# Designing an antibody Fv against a Hymenobacteraceae transposase DDE domain-containing protein

Target, Transposase DDE domain-containing protein from Hymenobacteraceae: MDYSRAILSGTRSLLNQHFGTTDFKASTLDGLHLQTAVAVCHLLRNNLSKLLQILYRIDVDEQKVKKVMTCQTTAEVAENMAHLIIKRELQKVQTRFMYNRQN

Starting antibody Fv, with the heavy chain marked H: and the light chain L:, each numbered sequentially from 1: VH: EVQLLESGGGLVQPGGSLRLTCATSGFTSSNYVLSWVRQAPGKGLEWVSSYDNAFGDTYYADSVKGRFTISRDNSKSTLSLHMNSLRAEDSALYFCAKGVKAGGVGYYFDSWGQGTLVTVSS VL: DIQMTQSPSTLSASVGDRVTITCRASQSVINLLAWYQQKPGKAPKLLIYTASKLQSGVPSRFSGSGSGTEFTLTISSLQPDDFATYYCQHYFNYPYTFGQGTKVEIK

This is the structural model for those sequences.
Amino acid sequence: MDYSRAILSGTRSLLNQHFGTTDFKASTLDGLHLQTAVAVCHLLRNNLSKLLQILYRIDVDEQKVKKVMTCQTTAEVAENMAHLIIKRELQKVQTRFMYNRQN
Amino acid sequence: EVQLLESGGGLVQPGGSLRLTCATSGFTSSNYVLSWVRQAPGKGLEWVSSYDNAFGDTYYADSVKGRFTISRDNSKSTLSLHMNSLRAEDSALYFCAKGVKAGGVGYYFDSWGQGTLVTVSS
Amino acid sequence: DIQMTQSPSTLSASVGDRVTITCRASQSVINLLAWYQQKPGKAPKLLIYTASKLQSGVPSRFSGSGSGTEFTLTISSLQPDDFATYYCQHYFNYPYTFGQGTKVEIK
């Protein structure tokens, strides 16, 4: 079965929920990744404490966060952090679909 | 100019062990994965294992989990696959491959070595 | 695990033909799909990534399309260099899996 639109919609919804916004509107994973990287880059520069709270709420692996923070540039940090965020949110959406299919 | 060169293949008996090595060079980004992909004679490609350099993660196909160990030595620019408890179905040409990230979730393989042959037979 | 099924398994064609190879995933991979070419005795070569993006150095006669569970690789005008085996591969989640391959042979 093809649930691509539902997977993307669910991922977008979780991003908006955890970042506390409605600004994630992209219809592709590449678009969501770009929007996430931009949001992370802004938070890295302006409100690191909020970013760390968001990462905790998303449940991103703390050891991976620490490794990503050792990247040489803010852009690299934001890009790799966005990968971690999208991967985790997508995993949650995929898990919900597998559970719902069994019920 | 990414270069990947595998070595360490050979003939081994079932239950035996073997260590494959891939010499790596020419990487321009730290955001990559290094993987082993194998191909049994006359068969298709099968992903075996990956090392994610950005996050330090390792991943294994179910068919090799618990028997194979992937590791990266950054000081020697090598990727290794330590294979234990080898079976006849592990006989294959083993490729080293470099993956690049796309879409925030996974890697496609943009560079490949020429492979090293592993034969498991009695 | 996501299973990838290619069709046809073997395809006979002449130089100049338009060739189409299909790849079906057992569940959605969105657009996280790559196509590889492999010639006998050689390593695979990346052709297409993200379902439709052409890798640098790959001739423009190659194109990819599709999303979700159904994907297509097209060679608009087959050349002698294109006789090879073609594989699709998803990279949506681990384990990454390949299709079984499609061999393109000269008639």
């Amino acid at each position: 079965m093809d649930y691509s639109r539902a997977i993307l919609s669910g991922t977008r919804s979780l991003l908006n929920q955890h970042f506390g916004t409605t600004d994630f509107k992209a219809s592709t994973l590449d678009g969501l990744h770009l929007q996430t990287a931009v949001a992370v880059c802004h938070l890295l520069r302006n409100n690191l404490s909020k970013l760390l709270q968001i990462l905790y709420r998303i449940d991103v692996d703390e050891q991976k966060v620490k490794k990503v923070m050792t990247c040489q540039t803010t852009a690299e940090v934001a890009e790799n952090m966005a990968h971690l965020i999208i991967k985790r949110e997508l995993q949650k959406v995929q898990t919900r679909f597998m559970y719902n299919r069994q019920n | 100019e990414v270069q990947l060169l595998e070595s360490g293949g050979g003939l081994v008996q079932p239950g035996g062990s073997l260590r494959l090595t891939c010499a790596t060079s020419g990487f321009t980004s730290s955001n990559y994965v290094l993987s082993w992909v194998r191909q049994a004679p006359g068969k298709g490609l099968e992903w075996v294992s990956s090392y994610d350099n950005a996050f330090g993660d390792t991943y294994y196909a179910d068919s090799v989990k618990g028997r194979f160990t992937i590791s990266r030595d950054n000081s020697k620019s090598t990727l290794s696959l330590h294979m234990n408890s080898l079976r006849a179905e592990d006989s294959a040409l083993y490729f080293c491959a470099k993956g690049v990230k796309a879409g925030g979730v996974g890697y496609y393989f943009d560079s490949w070595g020429q492979g090293t042959l592993v034969t498991v037979s009695s | 695990d996501i299973q990838m099924t290619q069709s046809p398994s073997t395809l006979s064609a002449s130089v100049g033909d338009r060739v189409t190879i299909t790849c079906r995933a057992s569940q959605s991979v969105i657009n996280l799909l790559a196509w590889y070419q492999q010639k006998p005795g050689k390593a695979p070569k990346l052709l297409i990534y993200t379902a439709s993006k052409l890798q640098s150095g790959v001739p423009s006669r190659f194109s990819g399309s599709g999303s979700g569970t159904e994907f297509t690789l097209t060679i608009s005008s087959l050349q002698p260099d294109d006789f090879a085996t073609y594989y699709c591969q998803h990279y949506f989640n681990y384990p990454y899996t390949f299709g079984q391959g499609t061999k393109v042979e000269i008639k």

The structures and binding effects described here are plausible, but all of them are computed predictions, not measurements.

## 1. H:Y51F

Round 1 replaced H:Tyr51, in CDR-H2, with phenylalanine, and predicted binding was unchanged. The tyrosine had made no lasting contact with the target, and neither did the phenylalanine. The two side chains differ only by a hydroxyl group, so there was probably little at this position to win or lose. Elsewhere, H:Val105 in CDR-H3 picked up a contact with target Ile86, with no visible benefit. The substitution was not carried forward.

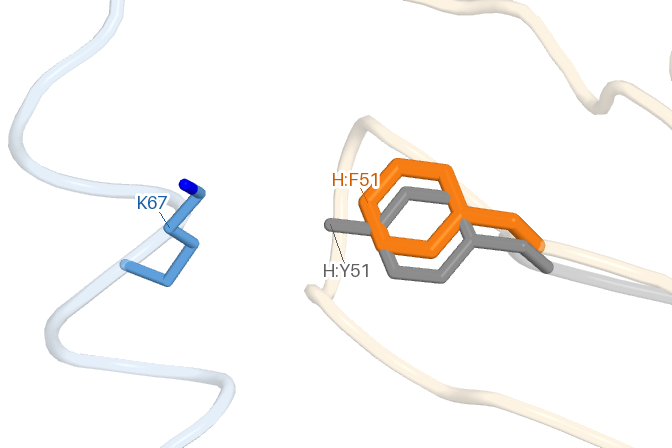
Close-up of H:Y51F with target Lys67; the old side chain is gray, the new one orange and the target's residue blue. Here and below, any dashes link polar atoms that lie close in one sampled model; the discussion ignores those that don't recur across predictions.

## 2. H:Y51R

The same CDR-H2 position was then given an arginine, and the result was again level with the best design so far in predicted binding. This was a much larger chemical change, from an aromatic ring to a long, positively charged chain, yet H:Arg51 found no stable partner on the target either. H:Val105 shifted its packing from target Leu90 to target Ile86. The likely reading is that a side chain with no firm contact has little influence here, whatever its chemistry. H:Tyr51 stayed.

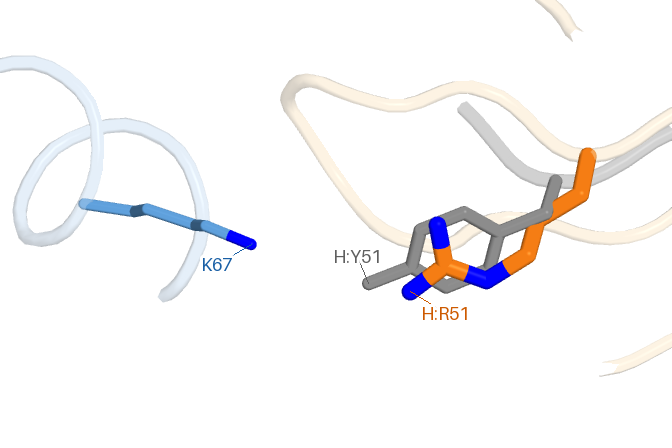
Close-up of H:Y51R with target Lys67.

## 3. H:A54P

Round 3 put proline in place of H:Ala54, near the middle of CDR-H2, and the variant was predicted to bind more weakly than the best design so far. The alanine had made only slight contact with target Lys67. With proline, the model could not place the residue against the target with any confidence. Proline is rigid and restricts the backbone, which may have stopped the loop from settling as before. The alanine was kept.

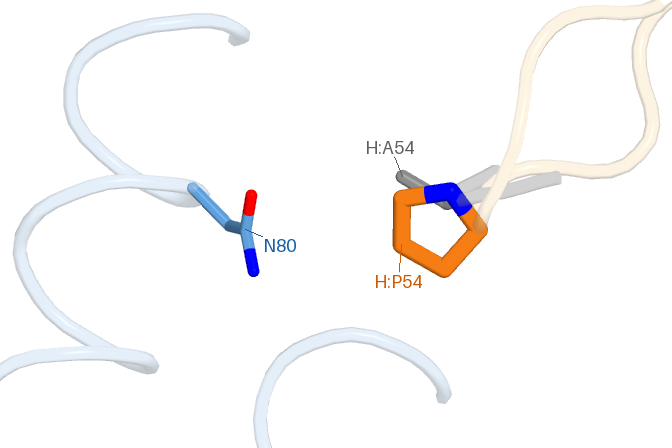
Close-up of H:A54P with target Asn80.

## 4. L:I30A

In CDR-L1, L:Ile30 was cut back to alanine, and predicted binding was strongly reduced. The isoleucine had packed against target Leu8 and Leu29, a greasy side chain meeting two others. Alanine keeps only a single methyl group, and the model no longer gave this residue a reliable position. The large drop suggests that the lost nonpolar bulk had been doing real work in the modelled interface. The design went on with L:Ile30 in place.

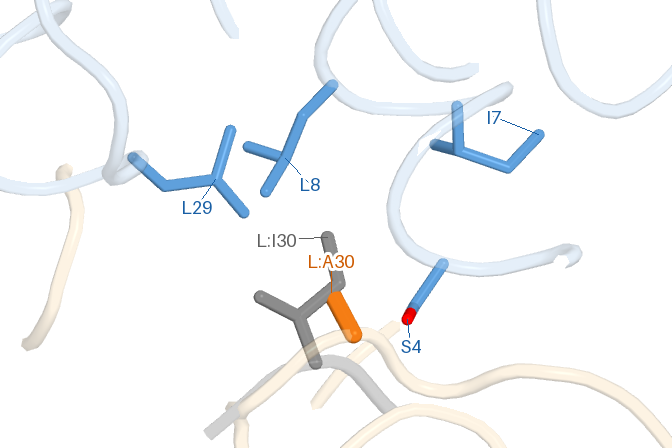
Close-up of L:I30A with target Ser4, Ile7, Leu8 and Leu29.

## 5. H:D57G

Round 5 changed H:Asp57, in CDR-H2, to glycine, which was expected to be a weaker binder than the best design so far. The aspartate had formed a salt bridge with target Lys64, its negative charge paired with the lysine's positive one. Glycine has no side chain and cannot replace that pairing, and its own placement was uncertain in the model. Loss of the charge pair is the simplest explanation. H:Asp57 was retained.

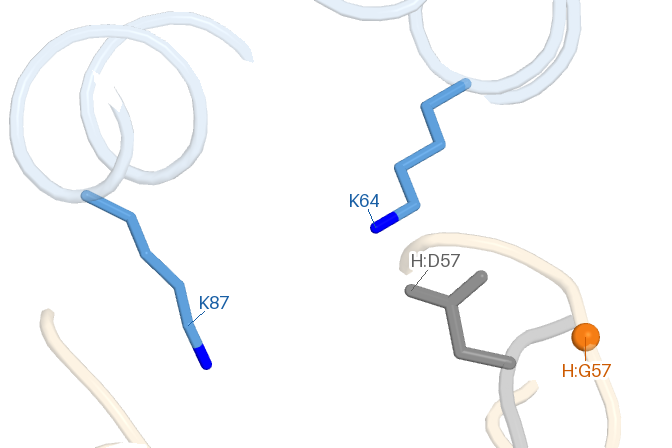
Close-up of H:D57G with target Lys64 and Lys87.

## 6. L:S28T

L:Ser28, in CDR-L1, became threonine, and the design scored above its predecessor in predicted binding. The serine had hydrogen-bonded to target Ser4, and the threonine did the same, since both side chains carry a hydroxyl. Threonine adds a methyl group, but no new contact was seen at this position. The one listed gain was on the other chain, where H:Phe55 now also packed against target Asn80. These contacts do not clearly account for the improvement. L:S28T was carried forward as part of the new best design.

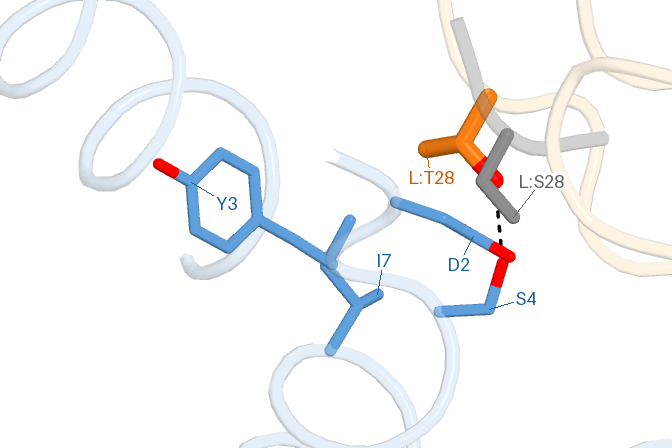
Close-up of L:S28T with target Asp2, Tyr3, Ser4 and Ile7.

## 7. H:Y107F

Round 7 turned to CDR-H3, where H:Tyr107 was changed to phenylalanine without any real effect on predicted binding. Neither residue held a steady contact with the target. H:Val105, two positions earlier, gained packing on target Ile86 and Lys87, but the prediction did not move with it. The aromatic ring was preserved and only the hydroxyl removed, so that hydroxyl was probably of little importance. H:Tyr107 remained.

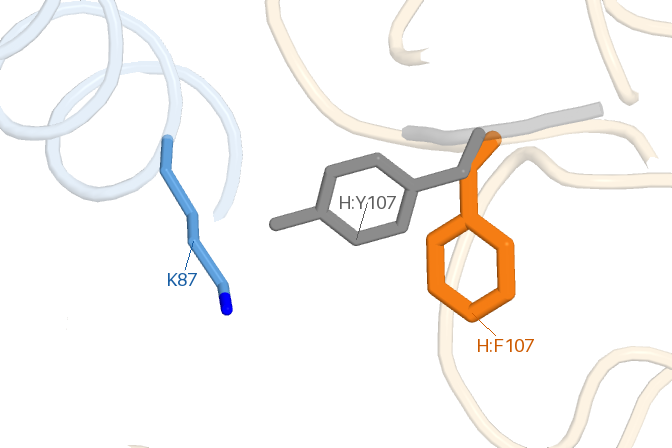
Close-up of H:Y107F with target Lys87.

## 8. L:N93S

For L:Asn93, in CDR-L3, a serine was tried, and predicted binding came out about the same as for the best design so far. The asparagine had only grazed target Gln94. The shorter serine lost even that and made no lasting contact of its own. So slight a touch was probably contributing very little, which would explain why losing it cost nothing noticeable. The substitution was not adopted.

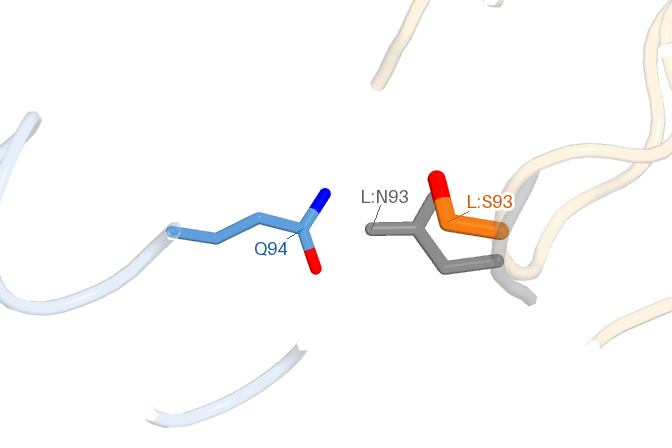
Close-up of L:N93S with target Gln94.

## 9. H:N31S

Round 9 replaced H:Asn31, in CDR-H1, with serine, and the two designs were predicted to bind about equally well. The asparagine had hydrogen-bonded to target Asn80, and the smaller serine kept a hydrogen bond to the same residue. Both side chains are polar, so either could plausibly meet this need. H:Val105 also gained packing on target Lys87, again without a clear advantage. The asparagine stayed in the design.

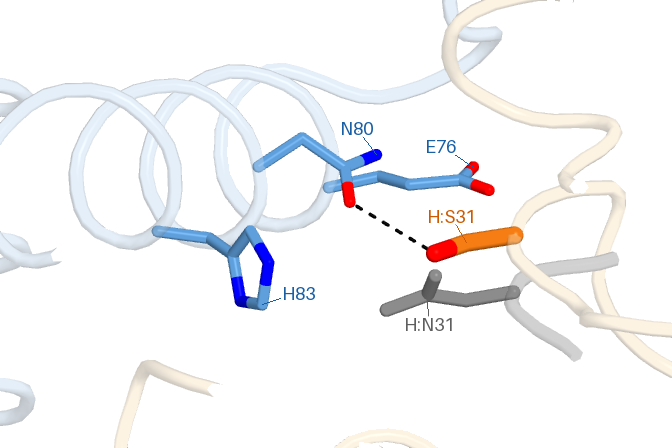
Close-up of H:N31S with target Glu76, Asn80 and His83.

## 10. H:Y107R

Arginine at H:107, the CDR-H3 position that had accepted phenylalanine, scored below the best design so far in predicted binding. The original tyrosine had no steady target contact, while the arginine made only a weak touch on target His83. That small gain evidently did not make up for the change. Since phenylalanine had been tolerated here, the loss of the aromatic ring or the arrival of a positive charge may be to blame, though the contacts cannot separate the two. H:Tyr107 was kept.

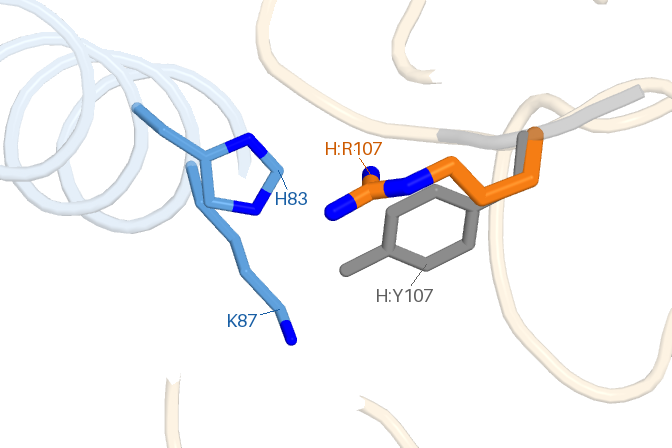
Close-up of H:Y107R with target His83 and Lys87.

## 11. H:G103L

In round 11, H:Gly103 in CDR-H3 was replaced by leucine, and predicted binding was reduced. The backbone of the glycine had hydrogen-bonded to target Asp30. That bond disappeared, and H:Leu103 made only marginal contact with target Asp30, His33, Leu34 and Glu79. CDR-H2 changed as well: the backbone of H:Asn53 gained a hydrogen bond to target Lys67, and H:Phe55 exchanged packing on target Asn80 for packing on Lys64. H:Val105 added target Ile86. None of this appeared to compensate, perhaps because a bulky side chain did not fit where glycine had none. The glycine was retained.

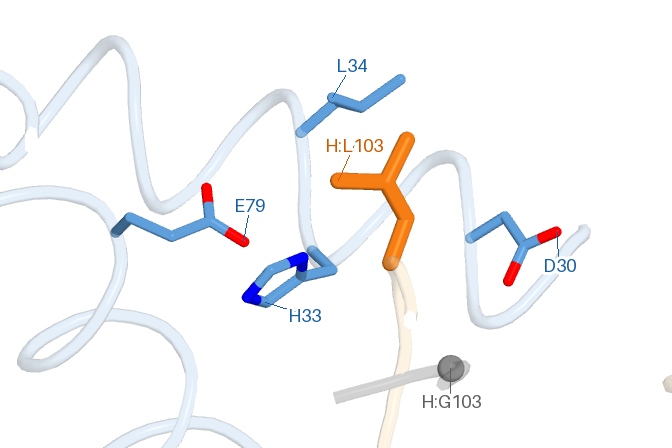
Close-up of H:G103L, with the old binder laid onto the new pose, and target Asp30, His33, Leu34 and Glu79.

## 12. H:G104E

The neighboring CDR-H3 residue, H:Gly104, was changed to glutamate, and this variant was predicted to bind more weakly. The glycine's backbone hydrogen bond to target His83 survived the change. The new side chain, however, lay against target Asp30, bringing two negative charges close together. Repulsion between them is a reasonable explanation for the loss, given that the original bond was still present. H:Gly104 stayed.

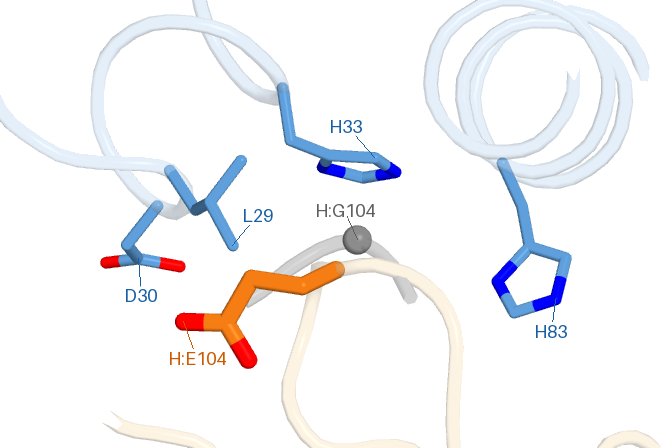
Close-up of H:G104E with target Leu29, Asp30, His33 and His83.

## 13. H:K101L

Round 13 exchanged H:Lys101, in CDR-H3, for leucine, and predicted binding was improved. Both the lysine and the leucine packed against target His83, so the contact itself was kept while its chemistry changed. Leucine carries no charge and gives up less on leaving water, which may make it the better partner in a packed spot. H:Phe55 gained packing on target Lys64 and lost it on target Asn80. H:K101L joined L:S28T in the new best design.

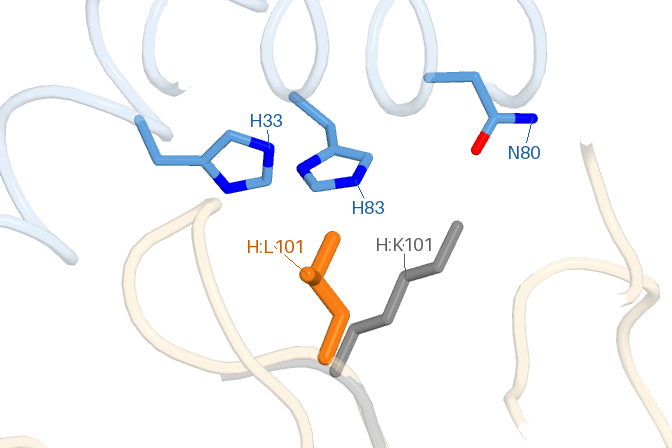
Close-up of H:K101L with target His33, Asn80 and His83.

## 14. L:F92L

L:Phe92, in CDR-L3, was replaced by leucine, and the variant was expected to be a stronger binder than the best design so far. The contacts alone would not have suggested this. The phenylalanine had packed on target Leu90 and Gln94, whereas the smaller leucine only brushed the same two residues. Leucine is still nonpolar, so the character of the position was preserved, but the source of the gain remains unexplained. L:F92L was carried forward.

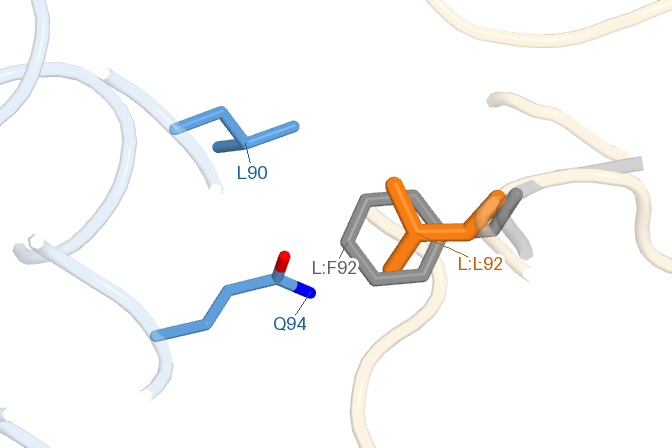
Close-up of L:F92L with target Leu90 and Gln94.

## 15. H:G103L

Leucine at H:103 was tested again, now alongside the three adopted substitutions, and predicted binding fell sharply. This time H:Leu103 packed firmly on target Leu29 and Asp30, but the glycine's backbone hydrogen bond to Asp30 was lost again. H:Val105 gained packing on target Leu29, L:Thr28 on target Ser4 and L:Leu92 on target Gln94. In exchange, H:Ser30 lost its hydrogen bond to target Glu76, and L:Leu32 its packing on target Leu29. More packing therefore did not mean better predicted binding; the added bulk may have disturbed neighboring contacts. H:Gly103 was kept.

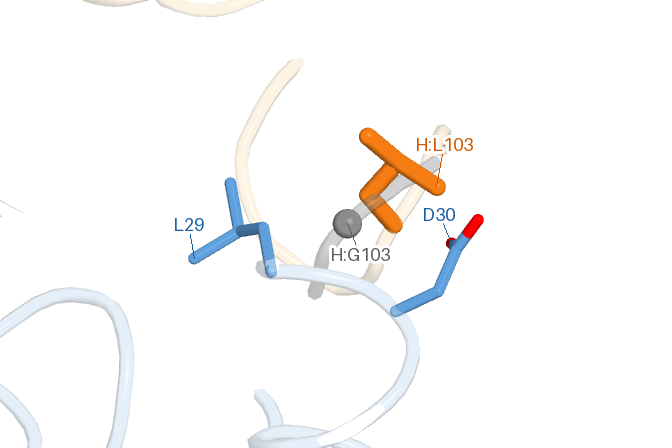
Close-up of H:G103L with target Leu29 and Asp30.

## 16. L:T28V

Round 16 returned to CDR-L1 and changed L:Thr28 to valine, leaving predicted binding essentially unchanged. Threonine's hydrogen bond to target Ser4 was lost, as valine has no hydroxyl, but the new side chain packed on target Tyr3 and Ile7. The backbone of L:Gly68 also formed a hydrogen bond to Ser4. In the heavy chain, H:Phe55 gained packing on target His83, while H:Ser30 lost its hydrogen bond to target Glu76. Nonpolar contact may roughly have offset the missing polar one. L:Thr28 remained.

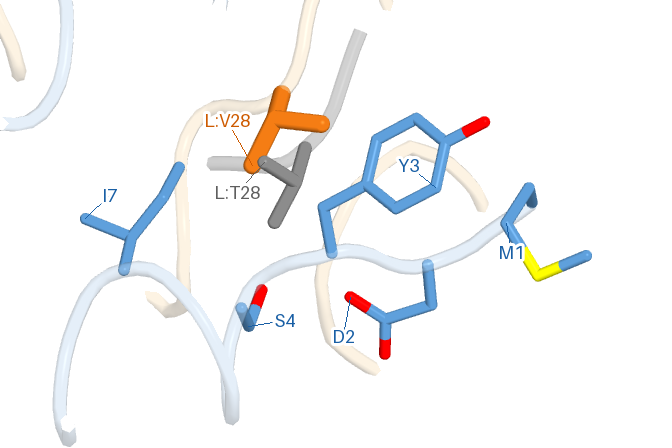
Close-up of L:T28V with target Met1, Asp2, Tyr3, Ser4 and Ile7.

## 17. H:A54L

Leucine replaced H:Ala54, the CDR-H2 position where proline had been tried, and the design scored above the best design so far in predicted binding. By now the backbone of the alanine was hydrogen-bonding to target Lys67. The leucine gave up that bond but packed on target Lys67 and Asn80, and H:Phe55 next to it also gained packing on Lys67. H:Ser30 lost its hydrogen bond to target Glu76. The larger nonpolar surface probably outweighed these losses. H:A54L was adopted.

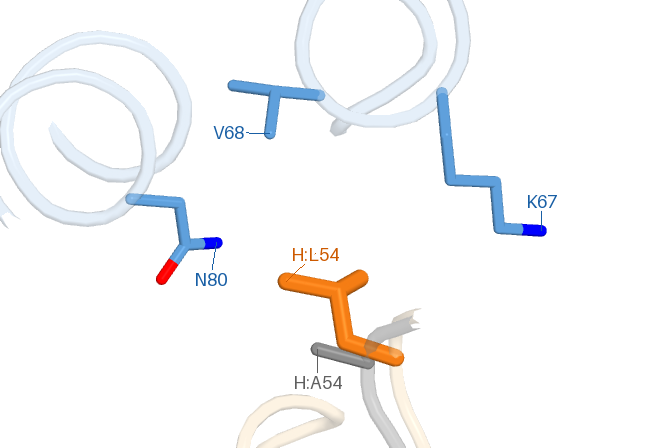
Close-up of H:A54L with target Lys67, Val68 and Asn80.

## The resulting design

The best design overall was the one from round 17, carrying H:A54L + H:K101L + L:S28T + L:F92L. It was predicted to bind far more tightly than the starting antibody, and the model was confident of its interface.

Final design: VH: EVQLLESGGGLVQPGGSLRLTCATSGFTSSNYVLSWVRQAPGKGLEWVSSYDNLFGDTYYADSVKGRFTISRDNSKSTLSLHMNSLRAEDSALYFCAKGVLAGGVGYYFDSWGQGTLVTVSS VL: DIQMTQSPSTLSASVGDRVTITCRASQTVINLLAWYQQKPGKAPKLLIYTASKLQSGVPSRFSGSGSGTEFTLTISSLQPDDFATYYCQHYLNYPYTFGQGTKVEIK

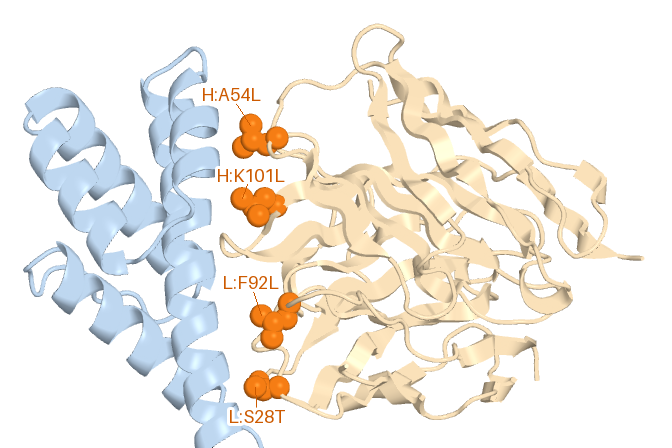
The whole final complex, with the target in pale blue, the binder in pale orange and the side chains that differ from the start as orange spheres.

## What this target wants from a binder

The predictions favored nonpolar side chains where the binder meets the target's greasy patches. L:Ile30, against target Leu8 and Leu29, was the clearest case, since trimming it to alanine was very costly. Leucine was favored at H:101 against target His83, and at H:54 across target Lys67 and Asn80. It was also favored at L:92, for reasons the contacts do not show. H:Phe55, H:Val105 and L:Leu32 packed on the target in the final model too, but were never substituted, so their importance is only inferred.

Charge had to be matched. H:Asp57 paired with target Lys64, and losing it was harmful. L:Lys53 formed a similar pair with target Asp30, though it was not tested. A negative side chain at H:104 was unfavorable, probably because it sat close to that same Asp30.

The two CDR-H3 glycines were best left alone. Each used its backbone to hydrogen-bond to the target, H:Gly103 to Asp30 and H:Gly104 to His83. Leucine at H:103 was unfavorable in both backgrounds, and glutamate was the only replacement tried at H:104.

Other positions were more forgiving. Threonine was preferred to serine at L:28, while valine did about as well as threonine. H:31 accepted either asparagine or serine, both able to hydrogen-bond to target Asn80. H:51 and L:93 tolerated every change tried, so they offered little leverage. H:107 accepted phenylalanine but not arginine, which makes an aromatic residue the safer choice. Proline at H:54 was best avoided.